# Fitting an antibody Fv to a four helix bundle protein

A helical surface poses a mixed chemical problem. Greasy side chains lie next to acids, bases and amides, so a binder has to cover the nonpolar patches without burying an unpaired charge or pressing like charges together. Here that surface belongs to a four helix bundle protein from a Flavobacteriales bacterium, and the sequence may represent just one domain.

Target sequence: MPLHFDNVRKAVHAMLNDVVEQGFKHSLEFPNDSESAHKIIENANTSLTDIINFARKDNLMHNADVKQEAFRHTIKQAEKTSLKLLSEIQQMRRHQIMTKHKLKKSDLVTK

Starting Fv: VH: EVQLVESGGGVVQPGGSLRLSCAASGFTEYFAIDSWIRQAPGKGLEWVSGILFSGRSKYYRDSVKGRFTISRDNSRKTLYLQMNSLRAEDTAVYYCARSLLFPPESLERDYWGQGTTVTVSS VL: DIVMTQTPLSLPVTPGEPASISCRSNQDVDPENPFNTMEWYLQKPGQSPRLLIYKVSNRLSGVPDRFSGSGAGTDFTLRISRVEAEDVGVYYCMQMNGISMTFGQGTKVDIK

In silico complex, binder last:
């Protein structure tokens, strides 16, 4: 099925929407790390804007086969970007859990 | 033109149910947080419930937890509030509101519907 | 639980004069955190509320520059430099905490 610009825009938005939601949830769960979550959310929004703008330029191409390949590449870029940012959120989460665990050990004062 | 339009209000007995709808028109898909806010007659504004972007993360004020369910159908561009086990204190005008996290230049940050009235007669 | 206290609750004004509304929270506001911020709303008679000020001091597009927001910590102020007849209505402060919103009681601004 051929890709149209609206299909690309919606797919890219859905992928980066997942990142933004996970960043928002991290900020709620770990309020002291809300600044880190905010940076991930801003990066996702910037990436969305950039990817859509490139796809908008690609939409002006006259050659249908070249345009279709450019759209497929854009979706792959969006997938890579979203997975990278989701991985960063998971890494931030693991760090917060470890920090919380260290504070509990400190509170016990027995070791 | 961006609009939010509520519907589904009415008169119902205590213990009854109503389903409110909020239809969004003139929108492209953006990072949005949707909320229900109510206003009892002669009273101030009270947040009831909110829902995040994908529709999976849902939040409620304590007094409505277990009785009200917020949901969002992004394909139909509609926000819902299912209200069960209604009480006299739920009587209010119910507004839907949408906040855009990163509004583009062509859109405002904040949108409200006109409200729909729920009356729980005792 | 967040509690927002507005003063005064009733504010009769003469057109052309300044007006000031205070809002106090029992929890700190961080204006740089979009998930814990302060906003001001106006509800004109018979209308839905509308946002005037977000992130403590930022006017929404189309809001006249006679409206200004200020404050830090737990104490916040909405000022109207010269009240006009169209400014009549109920003003609410609101603190966002994540997705939840806590409104003040409202301040009814009326022409004297």
């Amino acid at each position: 099925m051929p890709l149209h610009f609206d299909n690309v825009r919606k797919a890219v938005h859905a992928m980066l929407n997942d990142v933004v939601e996970q960043g928002f949830k991290h900020s709620l769960e770990f309020p002291n790390d809300s600044e880190s979550a905010h940076k991930i959310i801003e990066n996702a929004n910037t990436s969305l804007t950039d990817i859509i703008n490139f796809a908008r330029k690609d939409n002006l191409m006259h050659n249908a086969d070249v345009k279709q390949e450019a759209f497929r590449h854009t979706i792959k870029q969006a997938e890579k970007t979203s997975l990278k940012l989701l991985s960063e959120i998971q890494q931030m989460r693991r760090h917060q859990i470890m920090t919380k665990h260290k504070l509990k050990k400190s509170d016990l004062v027995t070791k | 033109e961006v609009q939010l339009v509520e519907s589904g209000g009415g008169v119902v007995q205590p213990g009854g149910s109503l389903r409110l709808s909020c239809a969004a028109s003139g929108f492209t898909e953006y990072f949005a947080i949707d909320s229900w806010i109510r206003q009892a007659p002669g009273k101030g504004l009270e947040w009831v419930s909110g829902i995040l972007f994908s529709g999976r993360s849902k939040y409620y004020r304590d007094s409505v937890k277990g009785r009200f369910t917020i949901s969002r159908d992004n394909s139909r561009k509609t926000l819902y509030l299912q209200m069960n086990s209604l009480r006299a204190e739920d009587t209010a005008v119910y507004y839907c509101a949408r906040s855009l996290l990163f509004p583009p230049e062509s859109l405002e940050r904040d949108y409200w519907g006109q409200g729909t009235t729920v009356t729980v007669s005792s | 639980d967040i509690v927002m206290t507005q003063t005064p609750l009733s504010l009769p004004v003469t057109p052309g004069e300044p007006a000031s509304i205070s809002c106090r929270s029992n929890q700190d506001v961080d204006p740089e955190n979009p998930f814990n911020t302060m906003e001001w709303y106006l509800q004109k008679p018979g209308q839905s509320p509308r946002l005037l000020i977000y992130k403590v001091s930022n006017r929404l597009s189309g809001v006249p520059d006679r409206f200004s927001g200020s404050g830090a910590g737990t104490d916040f102020t909405l000022r109207i430099s010269r009240v006009e007849a169209e400014d009549v209505g109920v003003y609410y402060c609101m603190q966002m905490n994540g997705i939840s919103m806590t409104f003040g009681q409202g301040t009814k601004v009326d022409i004297k």

Every verdict on binding comes from a predicted score for the interface, and the structures too are computed rather than measured. Binder residues are marked VH or VL and numbered sequentially along each chain, not by an antibody numbering scheme. Each round tests a mutation against the reference, the best design so far, which is initially the starting Fv.

## Round 1: G to H at VL position 98

What happens when this CDR-L3 glycine gains an imidazole side chain?

Result: The mutation is predicted to diminish binding. VL G98 only grazes target F24 and L28, and with histidine the complex has no reliable pose. There may be too little room for a ring, or the loop may need glycine's flexible backbone.

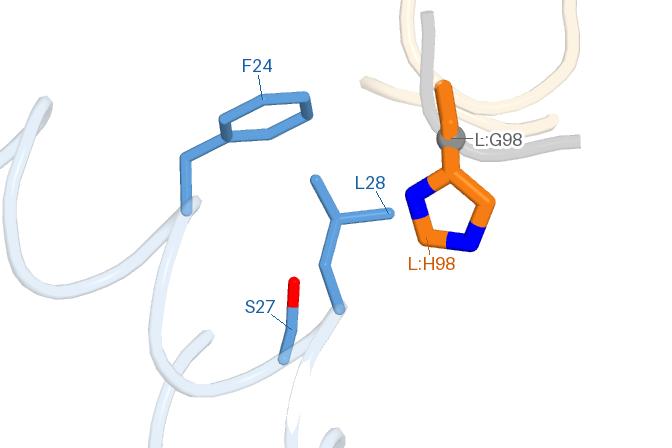
G to H at VL position 98, with the old residue in gray, the new one in orange and target F24, S27 and L28 in blue. These views use one predicted model apiece and draw its polar contacts as dashes; some don't hold up in repeat predictions, and the text doesn't count them.

## Round 2: F to Q at VL position 35

Can a polar amide stand in for this CDR-L1 ring?

Result: The variant is inferior by the score. In the reference, VL F35 rests against target F24, S27 and I41, a mostly nonpolar patch. The glutamine version cannot be placed with confidence, plausibly because a flexible amide covers that patch less well than a flat hydrocarbon ring.

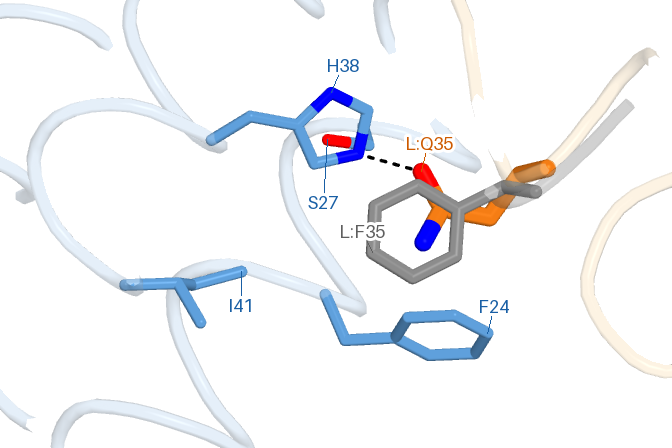
F to Q at VL position 35, beside target F24, S27, H38 and I41.

## Round 3: F to P at VH position 31

How does proline fare at this CDR-H1 position?

Result: It is predicted to be harmful. VH F31 reaches across target H13, L16, N17, V20, N45 and L48, whereas the proline variant gives no dependable pose. Proline is too short to span that surface, and it may also bend the loop.

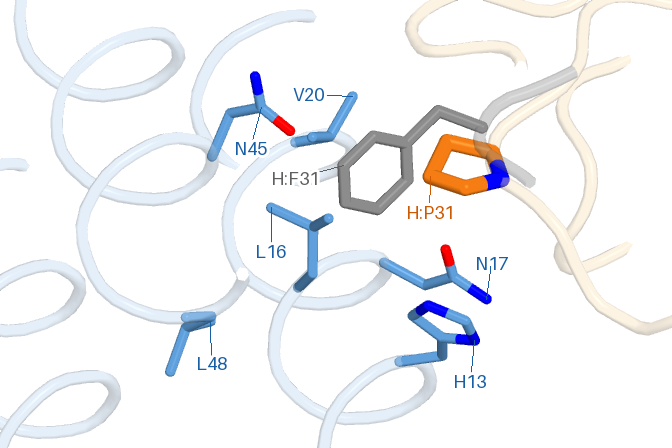
F to P at VH position 31, shown with target H13, L16, N17, V20, N45 and L48.

## Round 4: F to Y at VL position 35

What if this ring stays aromatic and gains a hydroxyl?

Result: Predicted binding diminishes. The packing of VL F35 against target F24, S27 and I41 gives way to an uncertain pose. Since glutamine also loses here, the patch seems to prefer a wholly nonpolar side chain, though the hydroxyl could simply be too bulky.

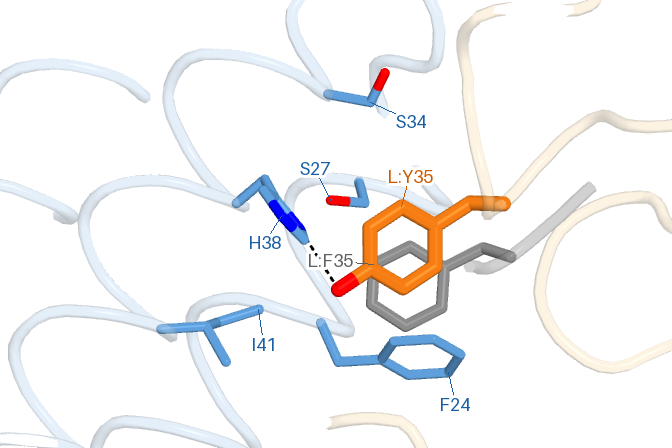
F to Y at VL position 35, near target F24, S27, S34, H38 and I41.

## Round 5: E to Q at VH position 29

What comes of removing a CDR-H1 charge while keeping the shape?

Result: By the score, glutamine is inferior. VH E29 makes a hydrogen bond to target H13 through its backbone, and the variant has no trustworthy pose. Glutamine offers the same backbone, so this contact does not explain the loss.

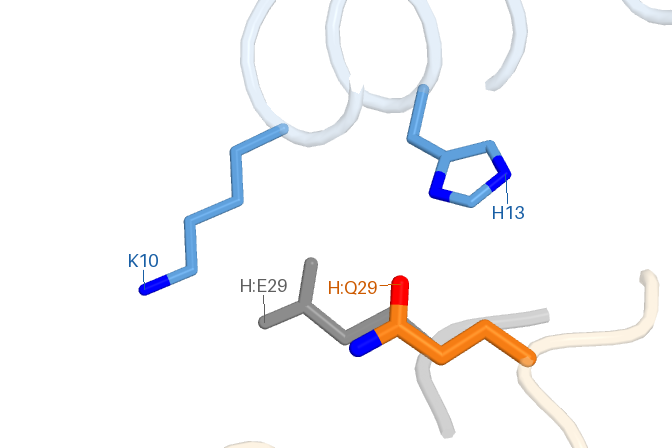
E to Q at VH position 29, alongside target K10 and H13.

## Round 6: F to H at VH position 53

How does a smaller, more polar ring do in CDR-H2?

Result: Histidine is predicted to be harmful. VH F53 just brushes target N17, yet replacing it leaves the pose unresolved. So light a contact explains little, although the larger, greasier ring may help to support the loop.

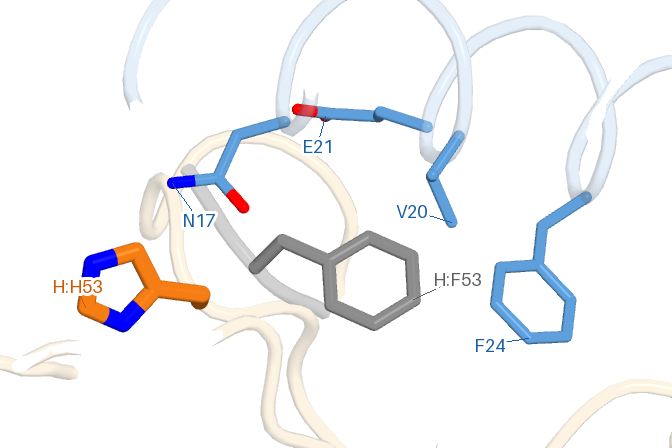
F to H at VH position 53, with target N17, V20, E21 and F24.

## Round 7: E to M at VH position 29

Does a long nonpolar side chain suit this position?

Result: The mutation is predicted to diminish binding. The reference has its backbone hydrogen bond from VH E29 to target H13, while methionine yields no settled arrangement. Both replacements tried here remove a negative charge, which suggests that the acid itself matters. The starting design stays the reference.

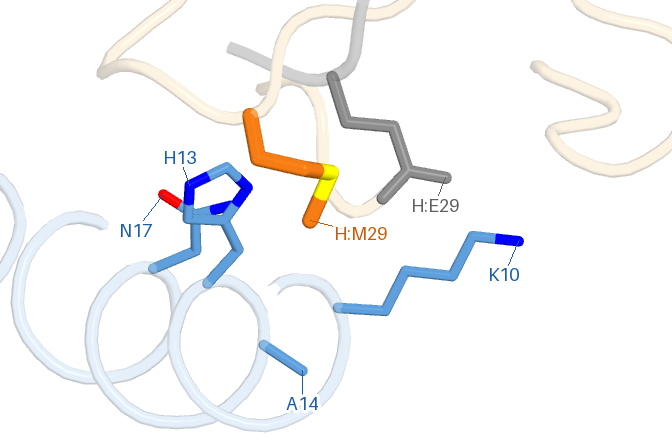
E to M at VH position 29, near target K10, H13, A14 and N17.

## Round 8: F to H at VH position 31

Can imidazole do the work of this phenyl ring?

Result: This design is inferior by the score. The broad contact of VH F31, which includes target L16, V20 and L48, is replaced by a doubtful pose. Histidine is flat but smaller and more polar, probably a poor match for those aliphatic side chains.

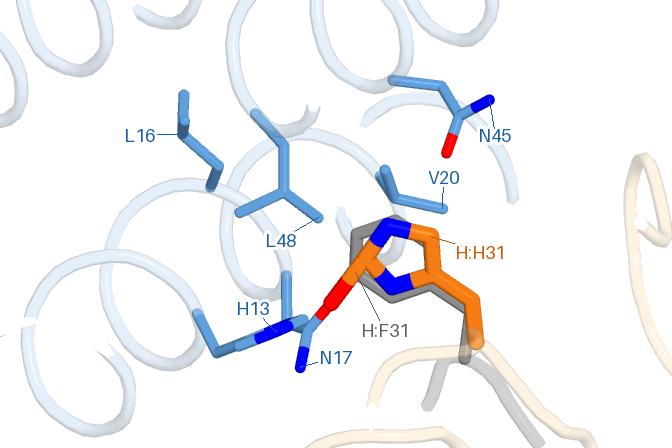
F to H at VH position 31, against target H13, L16, N17, V20, N45 and L48.

## Round 9: E to K at VL position 32

What does reversing a charge in CDR-L1 do?

Result: It is predicted to boost binding greatly. VL E32 has no consistent contact with the target, and the lysine only skims target S34 and E35. Elsewhere, VH E29 gains a salt bridge with target R56, and VH S54 packs against target E21.

The likely reason is electrostatic: an acid near target E35 would be repelled, while a base is attracted even without close contact. The new bridge also fits the apparent need for an acid at VH position 29. The lysine is carried forward, and this design becomes the reference.

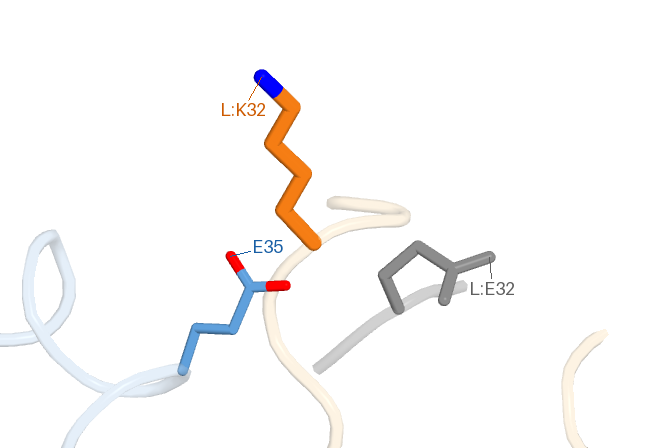
E to K at VL position 32, near target E35, with the old binder laid onto the new pose.

## Round 10: F to L at VH position 31

Is a nonpolar side chain without a ring enough here?

Result: Leucine is predicted to be harmful. It still meets target V20, N45 and L48, but gives up the contacts that phenylalanine makes with L16, N17 and A44. VH S54 also stops packing against target N17 and E21. Taken with proline and histidine, this suggests that the site needs both size and hydrophobicity.

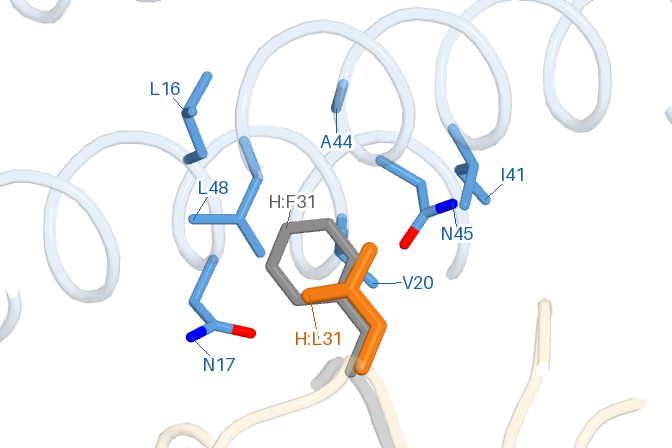
F to L at VH position 31, among target L16, N17, V20, I41, A44, N45 and L48.

## Round 11: S to D at VH position 54

What follows when a CDR-H2 hydroxyl becomes a carboxylate?

Result: Predicted binding diminishes sharply. VH S54 packs against target N17 and E21 and hydrogen bonds to E21. Aspartate instead sets a negative charge beside that glutamate, probably trading a hydrogen bond donor for repulsion. The salt bridge from VH E29 to target R56 disappears too, as do the contacts of VH F31 with target A44 and VH F53 with target H13.

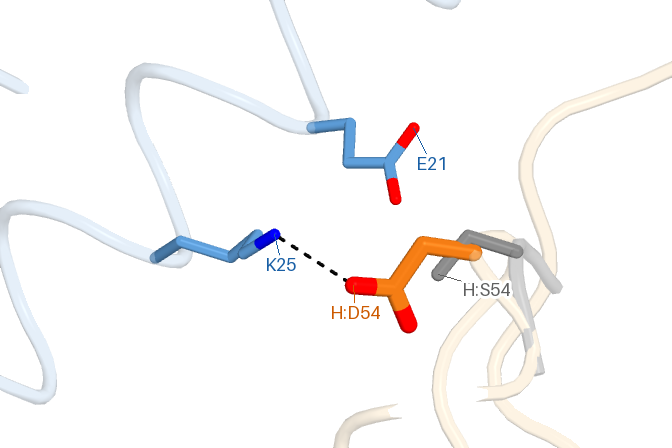
S to D at VH position 54, near target E21 and K25, with the old binder laid onto the new pose.

## Round 12: L to Q at VH position 52

How does an amide compare with leucine in this part of CDR-H2?

Result: Glutamine is far inferior by the score. VH L52 lies against target E21 and F24, and the variant has no credible pose. Although an amide could pair with the glutamate, nonpolar cover for the F24 ring appears to matter more.

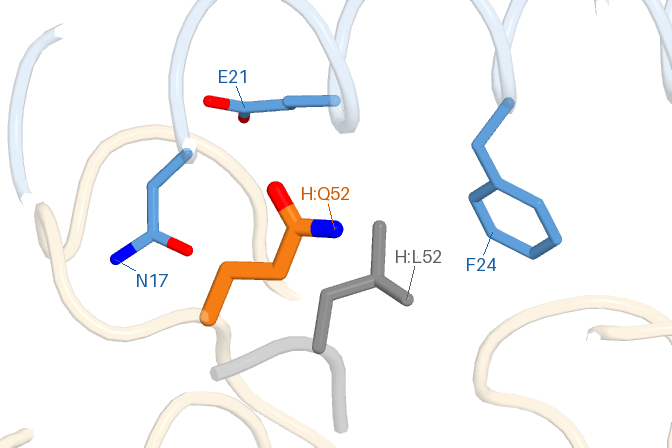
L to Q at VH position 52, beside target N17, E21 and F24.

## Round 13: F to L at VH position 102

What is the effect of a smaller hydrophobic residue in CDR-H3?

Result: The mutation is predicted to diminish binding. VH F102 packs against target H38, I41, E42 and N45, while leucine holds no lasting contact, perhaps for lack of reach. Also lost are the bridge from VH E29 to target R56 and the contacts of VH F31 with target A44 and VH S54 with target N17.

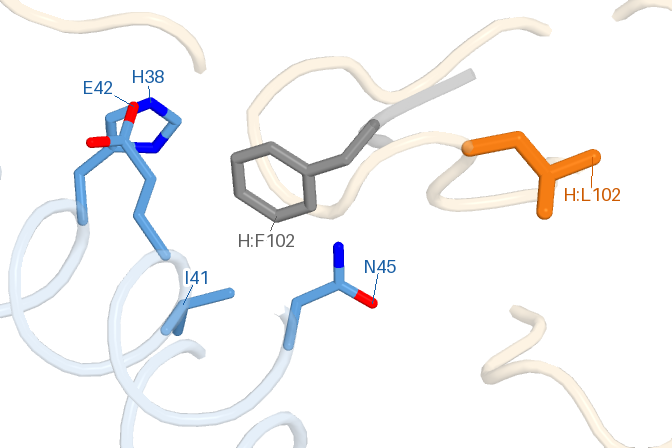
F to L at VH position 102, facing target H38, I41, E42 and N45.

## Round 14: F to W at VH position 53

What does a larger aromatic side chain do in CDR-H2?

Result: Tryptophan is predicted to be helpful. Phenylalanine packs only against target H13 in the reference, whereas the indole covers both H13 and N17. VH T28 now touches target H13, and VH E29 adds a salt bridge with target R9. VH S54 loses its packing against target N17 and E21 but gains a backbone hydrogen bond to E21.

A broader ring seems to suit this position, which agrees with the loss seen for the smaller histidine. The new reference carries both VH W53 and VL K32.

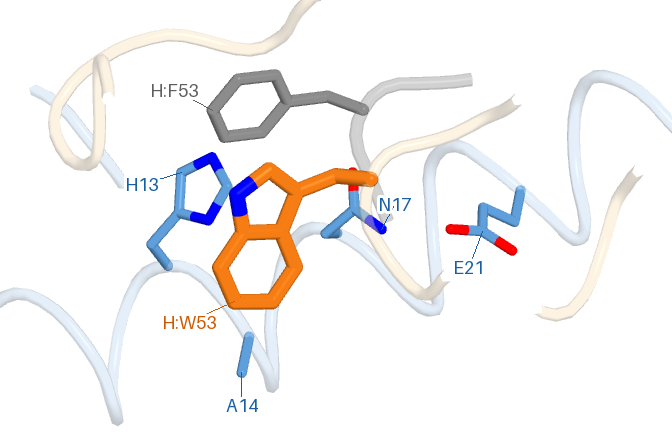
F to W at VH position 53, shown with target H13, A14, N17 and E21.

## Round 15: F to W at VH position 102

How does the same enlargement play out in CDR-H3?

Result: It is predicted to be very harmful. Tryptophan keeps the contacts with target I41, E42 and N45 but loses H38. In CDR-H1, VH T28 no longer packs against target H13, VH Y30 loses its backbone hydrogen bond to H13, and VH F31 leaves target A44. The extra bulk may shift the whole Fv. With leucine also inferior, phenylalanine looks like the best fit of the three, and the reference is unchanged.

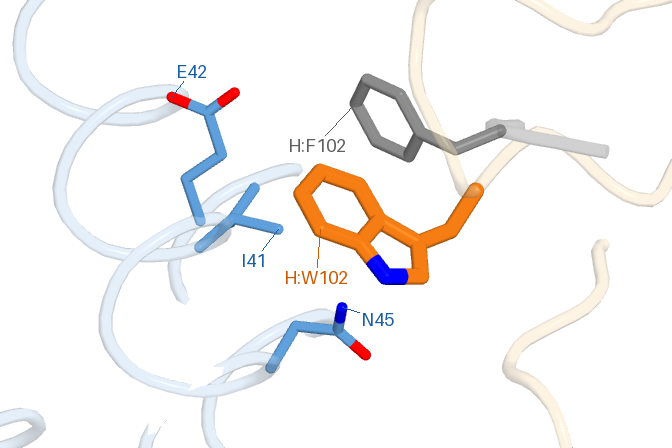
F to W at VH position 102, near target I41, E42 and N45, with the old binder laid onto the new pose.

## The final design

The best design is that of round 14, with E to K at VL position 32 and F to W at VH position 53. It is far superior to the start by the score, and its interface is predicted with confidence.

Final Fv: VH: EVQLVESGGGVVQPGGSLRLSCAASGFTEYFAIDSWIRQAPGKGLEWVSGILWSGRSKYYRDSVKGRFTISRDNSRKTLYLQMNSLRAEDTAVYYCARSLLFPPESLERDYWGQGTTVTVSS VL: DIVMTQTPLSLPVTPGEPASISCRSNQDVDPKNPFNTMEWYLQKPGQSPRLLIYKVSNRLSGVPDRFSGSGAGTDFTLRISRVEAEDVGVYYCMQMNGISMTFGQGTKVDIK

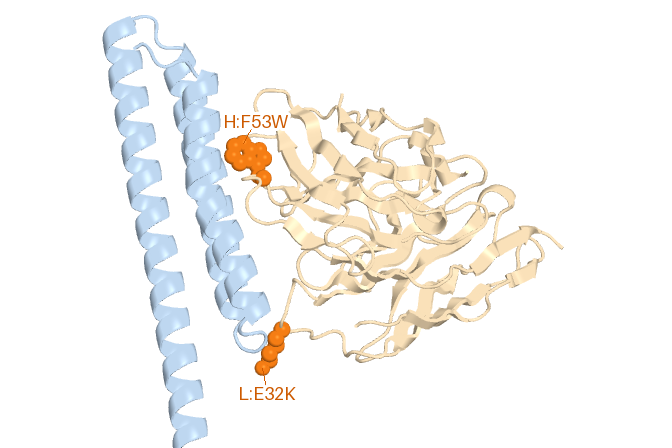
The whole final complex, with the target in pale blue, the binder in pale orange and the side chains that differ from the start as orange spheres.

## What does this target want from a binder?

The predictions favor a nonpolar core with closely fitted side chains. That means phenylalanine at VH 31 over target L16, V20 and L48, at VH 102 along target H38 to N45, and at VL 35 against target F24 and I41. Leucine at VH 52 helps cover target F24, and tryptophan at VH 53 spans target H13 and N17.

Around that core, they favor complementary polar groups: an acid at VH 29 for target R9 and R56, serine at VH 54 for target E21, and lysine at VL 32 near target E35. VH S57 also hydrogen bonds to target E21, and VH R56 pairs with target D18, though neither is tested by mutation.

The predictions argue against acids near target E21 or E35, neutralizing VH 29, and making the core smaller or more polar. Added bulk depends on location: it is favored at VH 53, but not at VH 102 or in place of the glycine at VL 98.